# Mutations in a nanobody designed against a Bacteroidota acylphosphatase

The target is an acylphosphatase from Bacteroidota.

Target sequence: MKTVRLIIKGKVQGVFYRATAKDVADLTGVKGWVKNLPDNNVEITATATEETLQKFINWCKQGPPKARVDDVIVEELDLEEFNGFRIIR

Starting nanobody, numbered sequentially along the chain: EVQLVESGGGLVQTGDSLRLSCAASGSSFILFQAAWFRQAPGKQRELVARVTFGESPEYADFAKVRFTISRDTAKQTVYLQMSSLRPEDTAVYYCAVVDGGKLYWGQGTQVTVSS

Computed backbone of the complex, before any changes:
């Protein structure tokens, strides 16, 4: 089990990125949260097995159809457990 | 390309059972991870159940007792067996998979539970 912070850069707000990320997290078993940042990027904190995180990160690099993902910055954090995956305002 | 087709929805009465099917095509080994979601009018789509190859199924709290997810890899099909249905279960039910880094949805099947 690992916890990572992801910063999703690009045209990623207003394109259903957070809602779709929650669907993918729920489907794959990723716990954590997602929120919009003031700089128009998206931040995710994600806890799962390393294998599951790689699959989740691969989706994050594509995003939903209307998104343009320019970069995904990954930072490993100290392990933190969460109860489900939530969208934070 | 993965294509998903749900079936088995319909109008039933409170207390009835219903079995939903999700037939998948476009991959020779499709059901690595699959899930059922549902969306009631005016509500957000929510996970019902998920299955991952080699792991026990996981269920949302409302589904733990009354619903069972299963799969038949030979038929490339995922099922949702629903029992003790309630009006609150009225929703469009969707199956979903992630394959090759892409999220695929079916078209949905309507389940309506009358009192």
């Amino acid at each position: 089990m690992k916890t990572v912070r992801l910063i999703i850069k690009g045209k990623v707000q207003g394109v259903f990125y957070r809602a779709t990320a929650k669907d993918v997290a729920d489907l794959t078993g990723v716990k954590g949260w997602v929120k919009n940042l003031p700089d128009n990027n998206v931040e995710i904190t994600a806890t799962a097995t390393e294998e599951t995180l790689q699959k989740f990160i691969n989706w994050c690099k594509q995003g939903p159809p209307k998104a343009r993902v320019d970069d995904v910055i990954v930072e490993e954090l100290d392990l933190e457990e969460f109860n489900g995956f939530r969208i934070i305002r | 390309e993965v294509q998903l087709v749900e079936s088995g929805g319909g109008l039933v009465q409170t207390g009835d059972s219903l079995r939903l099917s999700c037939a998948a095509s476009g991959s020779s080994f499709i059901l690595f991870q699959a899930a059922w979601f549902r969306q009631a009018p005016g509500k957000q789509r929510e996970l019902v159940a998920r299955v991952t190859f080699g792991e026990s199924p996981e269920y949302a709290d409302f589904a733990k007792v009354r619903f069972t997810i299963s799969r038949d890899t030979a038929k490339q099909t995922v099922y949702l067996q629903m029992s003790s249905l309630r009006p609150e279960d009225t929703a469009v039910y969707y199956c979903a998979v992630v394959d090759g880094g892409k999220l695929y949805w079916g078209q949905g099947t309507q389940v309506t539970v009358s009192s």

All structures and binding changes described here are computational predictions, not experimental observations.

## R50Y/V97L

In the starting binder, Arg50 of CDR2 hydrogen-bonds to the backbone of target Asp26, rests on Leu27 and lies near the like-charged Lys31. Binder Val97, in CDR3, only grazes target Leu27. Against the target, R50Y/V97L is predicted to make a worse binder.

The variant has no reliable bound arrangement, so its contacts are unknown. Loss of the arginine's hydrogen bond may contribute, but the two mutations cannot be separated. The starting sequence remains the working design.

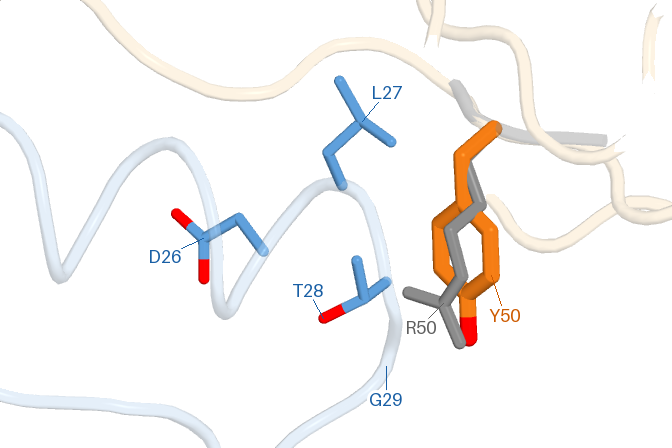
R50Y is overlaid on the earlier design's pose near target Asp26, Leu27, Thr28 and Gly29, with the old side chain gray, the new one orange and target residues blue. Only one of the repeated predictions is pictured each time, with dashes for its possible hydrogen bonds; the description keeps to bonds found in a majority of the models.

## F32L/Q33M

In the binder's CDR1, Phe32 lies against target Lys55, while Gln33 contacts target Thr28 and hydrogen-bonds to its backbone. With F32L/Q33M, predicted binding drops.

The variant cannot be placed on the target with confidence. Methionine lacks glutamine's hydrogen-bonding amide and leucine offers the lysine less surface than a ring, so either could be responsible. Neither is kept.

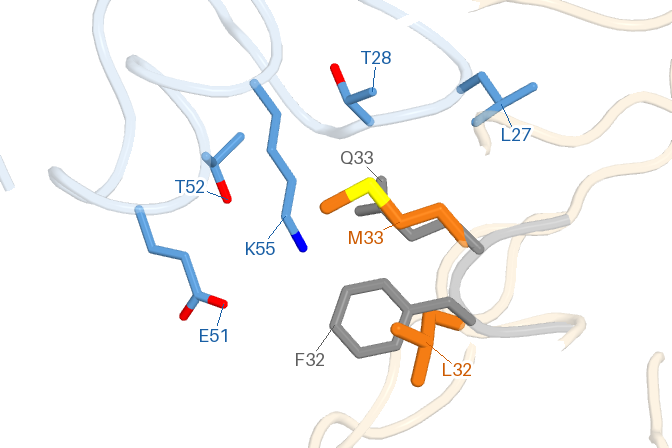
Q33M and F32L are shown with target Leu27, Thr28, Glu51, Thr52 and Lys55.

## A96G

Binder Ala96, at the base of CDR3, makes only marginal contact with target Leu27. After A96G, the modelled interface is plausibly more stable.

Gly96 is just as peripheral, but farther along the loop the backbone of binder Gly100 gains a hydrogen bond to target Gln62. The benefit therefore appears indirect: removing a methyl group may let this CDR3 settle differently. The variant becomes the working design.

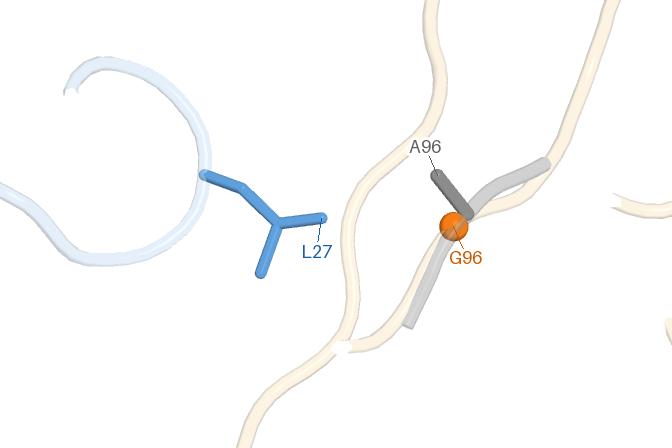
A96G is shown beside target Leu27.

## Q33F/V98L/K102R

Binder Gln33 contacts target Leu27 and Thr28, hydrogen-bonding to the latter's backbone. In CDR3, Val98 sits on target Val24 and Leu27, and Lys102 skims target Trp59 and Gln62. Of the working design and the Q33F/V98L/K102R variant, the better predicted binder is the variant, by a wide margin.

Phe33 spans target Leu27, Thr28, Thr52 and Lys55, Leu98 reaches target Val24 and Trp59, and Arg102 only brushes target Gln62. Binder Phe32 picks up target Lys55, while binder Arg50 gains target Gly29 and loses its bond to Asp26. Greater burial of nonpolar surface at positions 33 and 98 is a likely explanation, though no mutation is isolated. All three are carried forward.

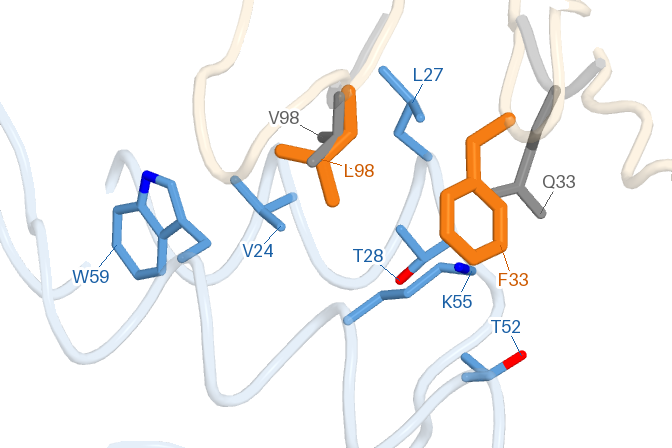
Q33F and V98L are shown with target Val24, Leu27, Thr28, Thr52, Lys55 and Trp59.

## L98Y

Binder Leu98 occupies the hydrophobic patch formed by target Val24 and Trp59. Predicted affinity with L98Y is severely compromised.

Tyr98 keeps both partners and adds target Leu27 and Thr28, and binder Glu58 gains a salt bridge to target Lys31. However, the bond from binder Gly100 to target Gln62 disappears. The bulkier, more polar ring may displace the loop, so touching more residues need not mean fitting better. Leu98 stays.

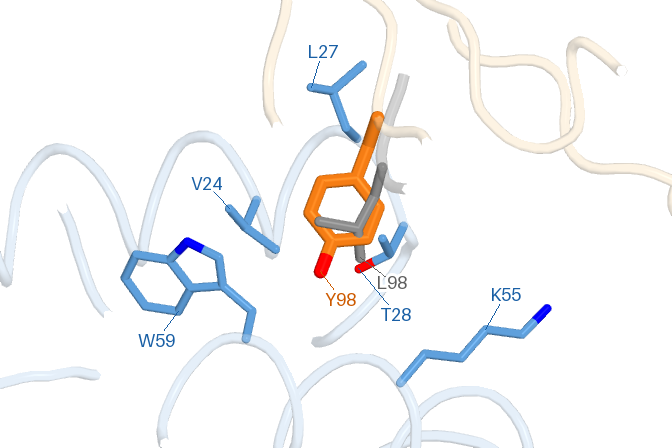
L98Y is shown among target Val24, Leu27, Thr28, Lys55 and Trp59.

## F33V/R102F

Binder Phe33 covers target Leu27, Thr28, Thr52 and Lys55, whereas binder Arg102 hardly reaches target Gln62. Following F33V/R102F, the complex is predicted to be far less stable.

Val33 falls short of target Thr52. Phe102 leans on target Gln62 and binder Leu98 adds target Lys55, but binder Gly100 loses its hydrogen bond. Reduced packing at position 33 with no polar interaction to compensate, a shifted CDR3, or both could account for this. The working design is unchanged.

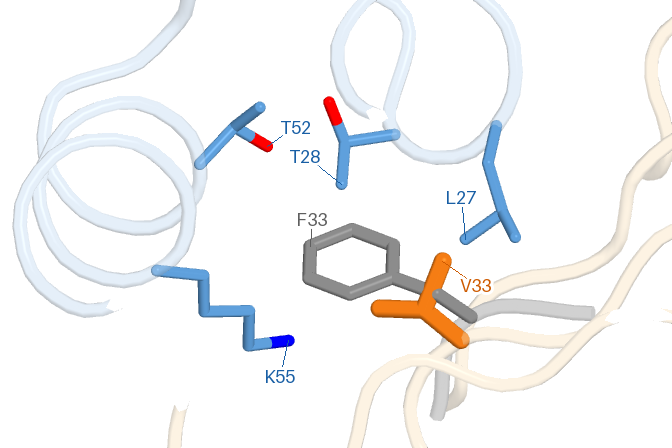
F33V is shown with target Leu27, Thr28, Thr52 and Lys55.

## F33Y/R50L/G100S

Besides the packing of Phe33, this variant alters two hydrogen-bonding binder residues. Arg50 bonds to the backbone of target Thr28 and lies over Thr28 and Gly29, and the Gly100 backbone bonds to target Gln62. F33Y/R50L/G100S makes for a much worse binder in the prediction.

No dependable pose emerges. Leucine cannot replace the arginine's hydrogen bond, serine may restrict the loop, and the tyrosine hydroxyl may be costly to bury, but these remain conjectures. None of the mutations is retained.

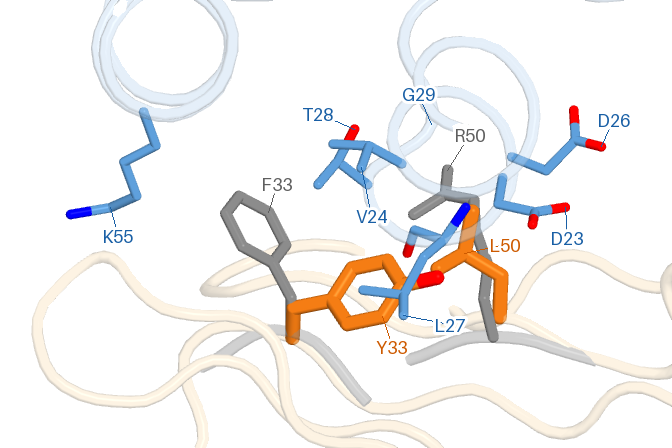
F33Y and R50L are overlaid on the earlier design's pose near target residues including Asp26, Leu27, Thr28, Gly29 and Lys55.

## F32S/E58S/L98F

Binder Phe32 rests on target Lys55, Glu58 of CDR2 grazes target Lys31, and binder Leu98 meets target Val24 and Trp59. Given F32S/E58S/L98F, computed binding drops sharply.

Neither serine holds a lasting contact. Phe98 keeps the leucine's partners and adds target Thr28, yet binder Leu47 leaves target Asp26 and binder Gly100 loses its bond to target Gln62. The resemblance to L98Y suggests that a ring fits poorly at position 98, although the serines may also contribute. The variant is set aside.

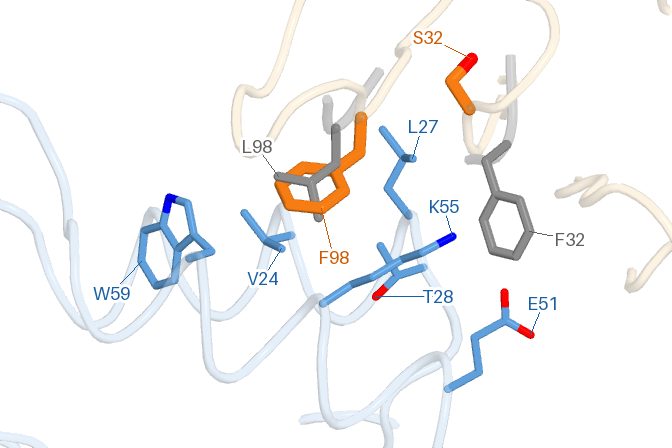
L98F and F32S are shown with target Val24, Leu27, Thr28, Glu51, Lys55 and Trp59.

## L98V/G101A

This variant returns binder Leu98, on target Val24 and Trp59, to valine. It also adds a methyl group to Gly101 of CDR3, which skirts target Asn58, Trp59 and Gln62. After L98V/G101A, the modelled interface is plausibly much less stable.

Val98 contacts target Val24 and Leu27 but not Trp59, and Ala101 presses on target Gln62. Binder Phe33 loses target Thr52, binder Leu47 loses target Asp26, and the hydrogen bond from binder Gly100 breaks. Valine may be too short, and the new methyl may push the loop outward. Leu98 and Gly101 stay.

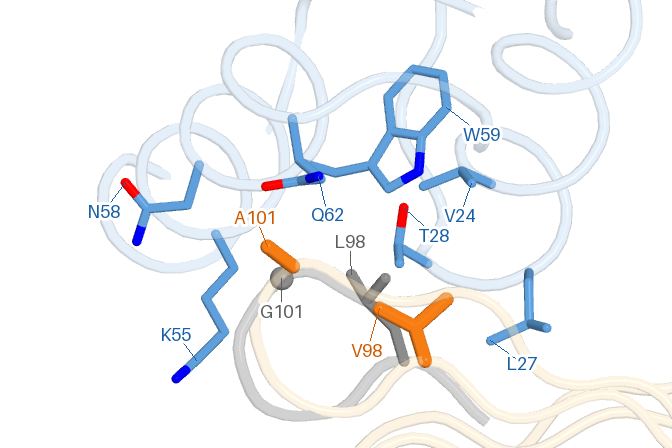
L98V and G101A are shown with target residues including Val24, Leu27, Asn58, Trp59 and Gln62.

## F33D/G96A

Binder Phe33 lies across target Leu27, Thr28, Thr52 and Lys55, and binder Gly96, here returned to alanine, is at the edge of target Leu27. Between the working design and the F33D/G96A variant, the better predicted binder is the variant.

Asp33 gives up the broad packing to lie against target Lys55 and form a salt bridge with it. Binder Arg50 regains its bond to the backbone of target Asp26, while binder Phe32 leaves Lys55. Ala96 remains marginal. Charge pairing plausibly outweighs the lost ring, though its effect is not isolated, and the earlier advantage of Gly96 may depend on the surrounding sequence. Both mutations enter the working design.

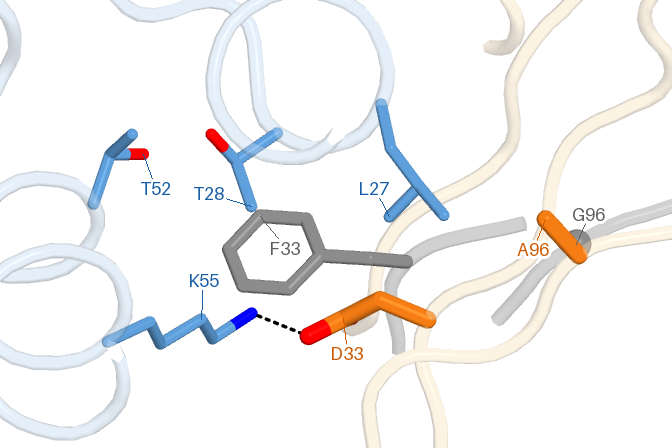
F33D and G96A are shown with target Leu27, Thr28, Thr52 and Lys55.

## D33Y/A34V/L103F

Binder Asp33 pairs with target Lys55, its neighbor Ala34 brushes target Leu27, and Leu103 of CDR3 sits on target Val24. Expected affinity with D33Y/A34V/L103F is heavily compromised.

The variant's placement is too uncertain to assign contacts. Tyrosine cannot form the salt bridge, and the larger side chains at 34 and 103 may crowd the binder's core or the interface. The working design stands.

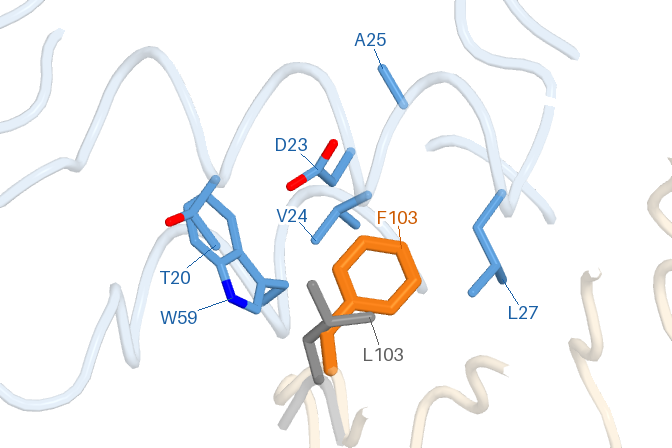
L103F is overlaid on the earlier design's pose near target Thr20, Asp23, Val24, Ala25, Leu27 and Trp59.

## D33T/G101Y

Binder Asp33 supplies the salt bridge to target Lys55, and binder Gly101 passes lightly over target Asn58, Trp59 and Gln62. Following D33T/G101Y, the computed complex is far less stable.

Thr33 contacts target Leu27 instead of Lys55, Tyr101 rests on target Asn58, and binder Leu98 adds target Leu27. This packing apparently fails to repay the loss of the charge pair, the glycine's flexibility, or both. Neither mutation is adopted.

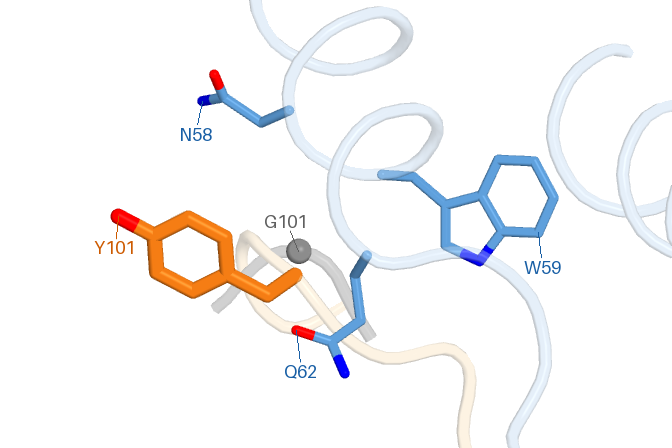
G101Y is shown with target Asn58, Trp59 and Gln62.

## F53N

Binder Phe53, in CDR2, has only glancing contact with target Glu51 and Lys55. Against the target, F53N is predicted to make an essentially unchanged binder.

Asn53 still grazes target Lys55, and binder Arg102 settles against target Gln62. Since a large ring and a small amide perform alike, this position probably contributes little. The working design keeps Phe53.

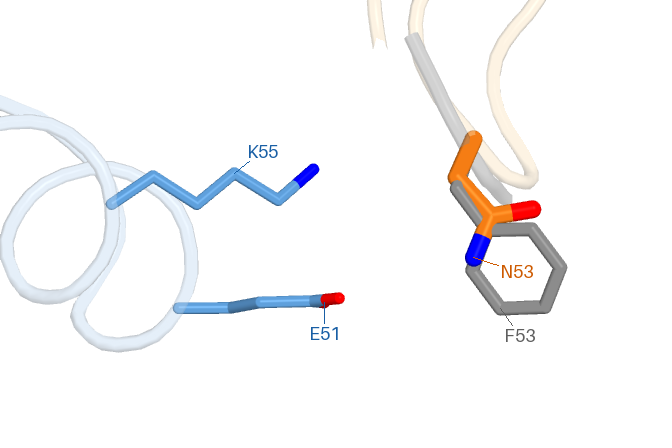
F53N is shown beside target Glu51 and Lys55.

## V97E/G101N

Binder Val97 scarcely meets target Leu27, and binder Gly101 is similarly loose against target Asn58, Trp59 and Gln62. With V97E/G101N, predicted binding falls.

Glu97 stays peripheral, while Asn101 contacts target Gln62 and hydrogen-bonds to it. These contacts do not explain the decline, which may instead reflect a poorly accommodated charge or a strained loop. The variant is dropped.

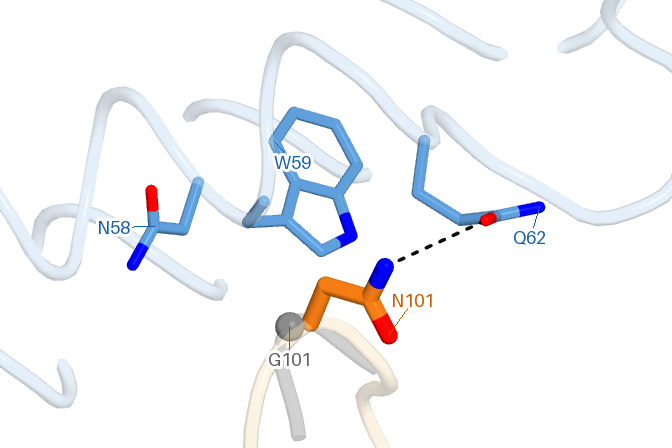
G101N is shown with target Asn58, Trp59 and Gln62.

## R50N/T52I

Binder Arg50 bonds to the backbone of target Asp26 and lies along Leu27 and Gly29. Binder Thr52, also in CDR2, just reaches target Leu27 and Thr28. After R50N/T52I, the modelled interface is plausibly about as stable as before.

Asn50 preserves the hydrogen bond and the contact with target Leu27, though not Gly29. Ile52 rests on target Thr28, and binder Glu58 forms a salt bridge with target Lys31. Position 50 may therefore need a hydrogen-bond donor more than a positive charge, although the new contacts could mask a loss. Neither mutation is carried forward.

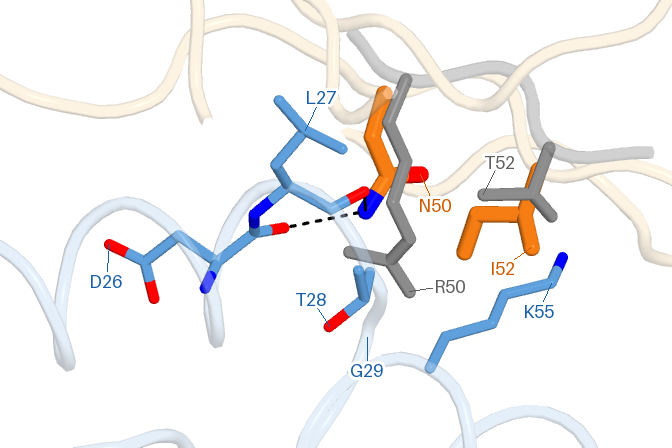
R50N and T52I are shown with target Asp26, Leu27, Thr28, Gly29 and Lys55.

## A34H/G101A

Binder Ala34 lies at the fringe of target Leu27, and binder Gly101 skims target Asn58, Trp59 and Gln62. Of the working design and the A34H/G101A variant, the better predicted binder is the working design, which is retained.

His34 makes no persistent target contact, and Ala101 leans on target Gln62. Binder Asp33 adds target Leu27, and binder Arg50 moves its hydrogen bond from the backbone of target Asp26 to that of Thr28. Histidine may disturb the neighboring binder structure, or the loop may again be paying for the loss of glycine.

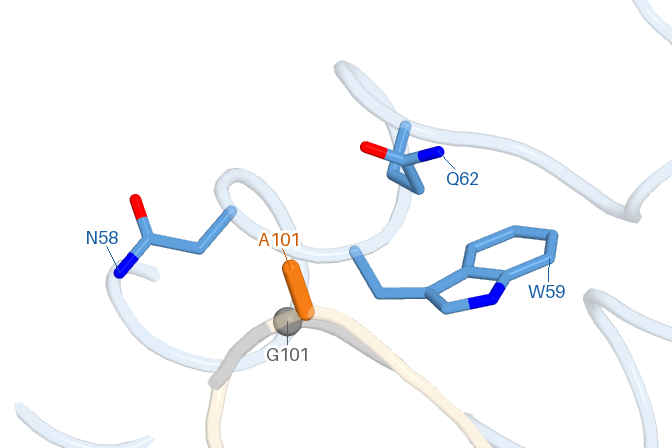
G101A is shown with target Asn58, Trp59 and Gln62.

## D33E/L98M/G101E

Binder Asp33 both lies against target Lys55 and pairs with its charge. Binder Leu98 meets target Val24 and Trp59, and binder Gly101 grazes target Asn58, Trp59 and Gln62. Predicted affinity with D33E/L98M/G101E is greatly compromised.

Glu33 keeps the salt bridge without the close packing, and Met98 exchanges target Trp59 for Leu27. Glu101 contacts and hydrogen-bonds to target Asn58, while binder Arg50 loses its bond to target Asp26. The longer side chains at 33 and 98 conserve chemistry but may spoil the fit, and replacing Gly101 may add to the cost. The variant is not adopted.

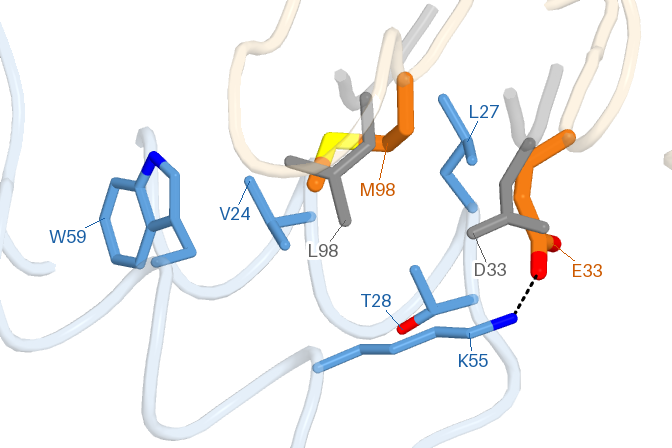
L98M and D33E are shown with target Val24, Leu27, Thr28, Lys55 and Trp59.

## The Q33D/V98L/K102R design

The best design overall is the one reached with F33D/G96A. It differs from the start by Q33D/V98L/K102R, has a confidently modelled interface, and is predicted to bind far better than the starting nanobody.

Final sequence: EVQLVESGGGLVQTGDSLRLSCAASGSSFILFDAAWFRQAPGKQRELVARVTFGESPEYADFAKVRFTISRDTAKQTVYLQMSSLRPEDTAVYYCAVLDGGRLYWGQGTQVTVSS

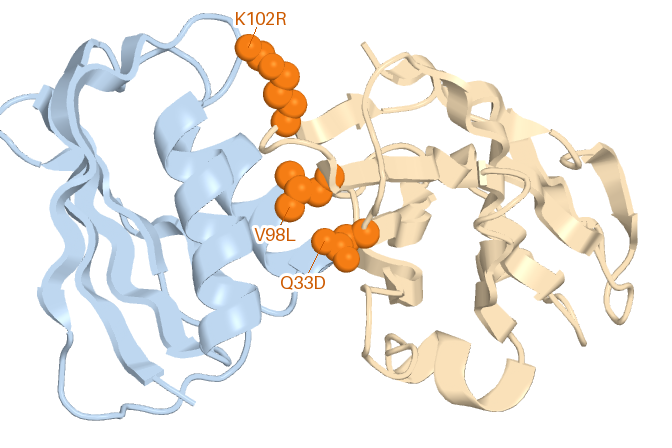
The whole final complex is shown with the target pale blue, the binder pale orange and the side chains that differ from the start as orange spheres.

## What the predictions favor against this target

The site is mostly helical, with hydrophobic Val24, Leu27 and Trp59 bordered by charged residues. At binder position 33, the predictions favor aspartate, paired closely with target Lys55, with phenylalanine as a packing-based alternative. At position 98 they favor leucine, which reaches target Val24 and Trp59 without the bulk of a ring. Position 50 appears to suit a hydrogen-bond donor, arginine or perhaps asparagine, directed at the backbone of target Asp26. Binder Arg102 has no demonstrated benefit of its own.

Contacts present from the start complete the interface. Binder Ala35 and Leu103 supply nonpolar surface for target Leu27 and Val24, respectively. Framework Phe37, Leu47 and Trp105 cover target Asp23 and Asp26, and framework Arg45 forms a salt bridge with Asp23. None of these positions is varied alone, so the case for keeping them rests mainly on the modelled structure.

The predictions disfavor aromatic residues at binder position 98. Every variant that replaces Asp33, enlarges Ala34 or gives Gly101 a side chain also fares worse, although always alongside other mutations. Extra contacts with target Asn58 or Gln62 do not rescue such variants. Overall, the predictions favor a close charge pair, a well-sized aliphatic side chain and a CDR3 that keeps Gly101 over added bulk.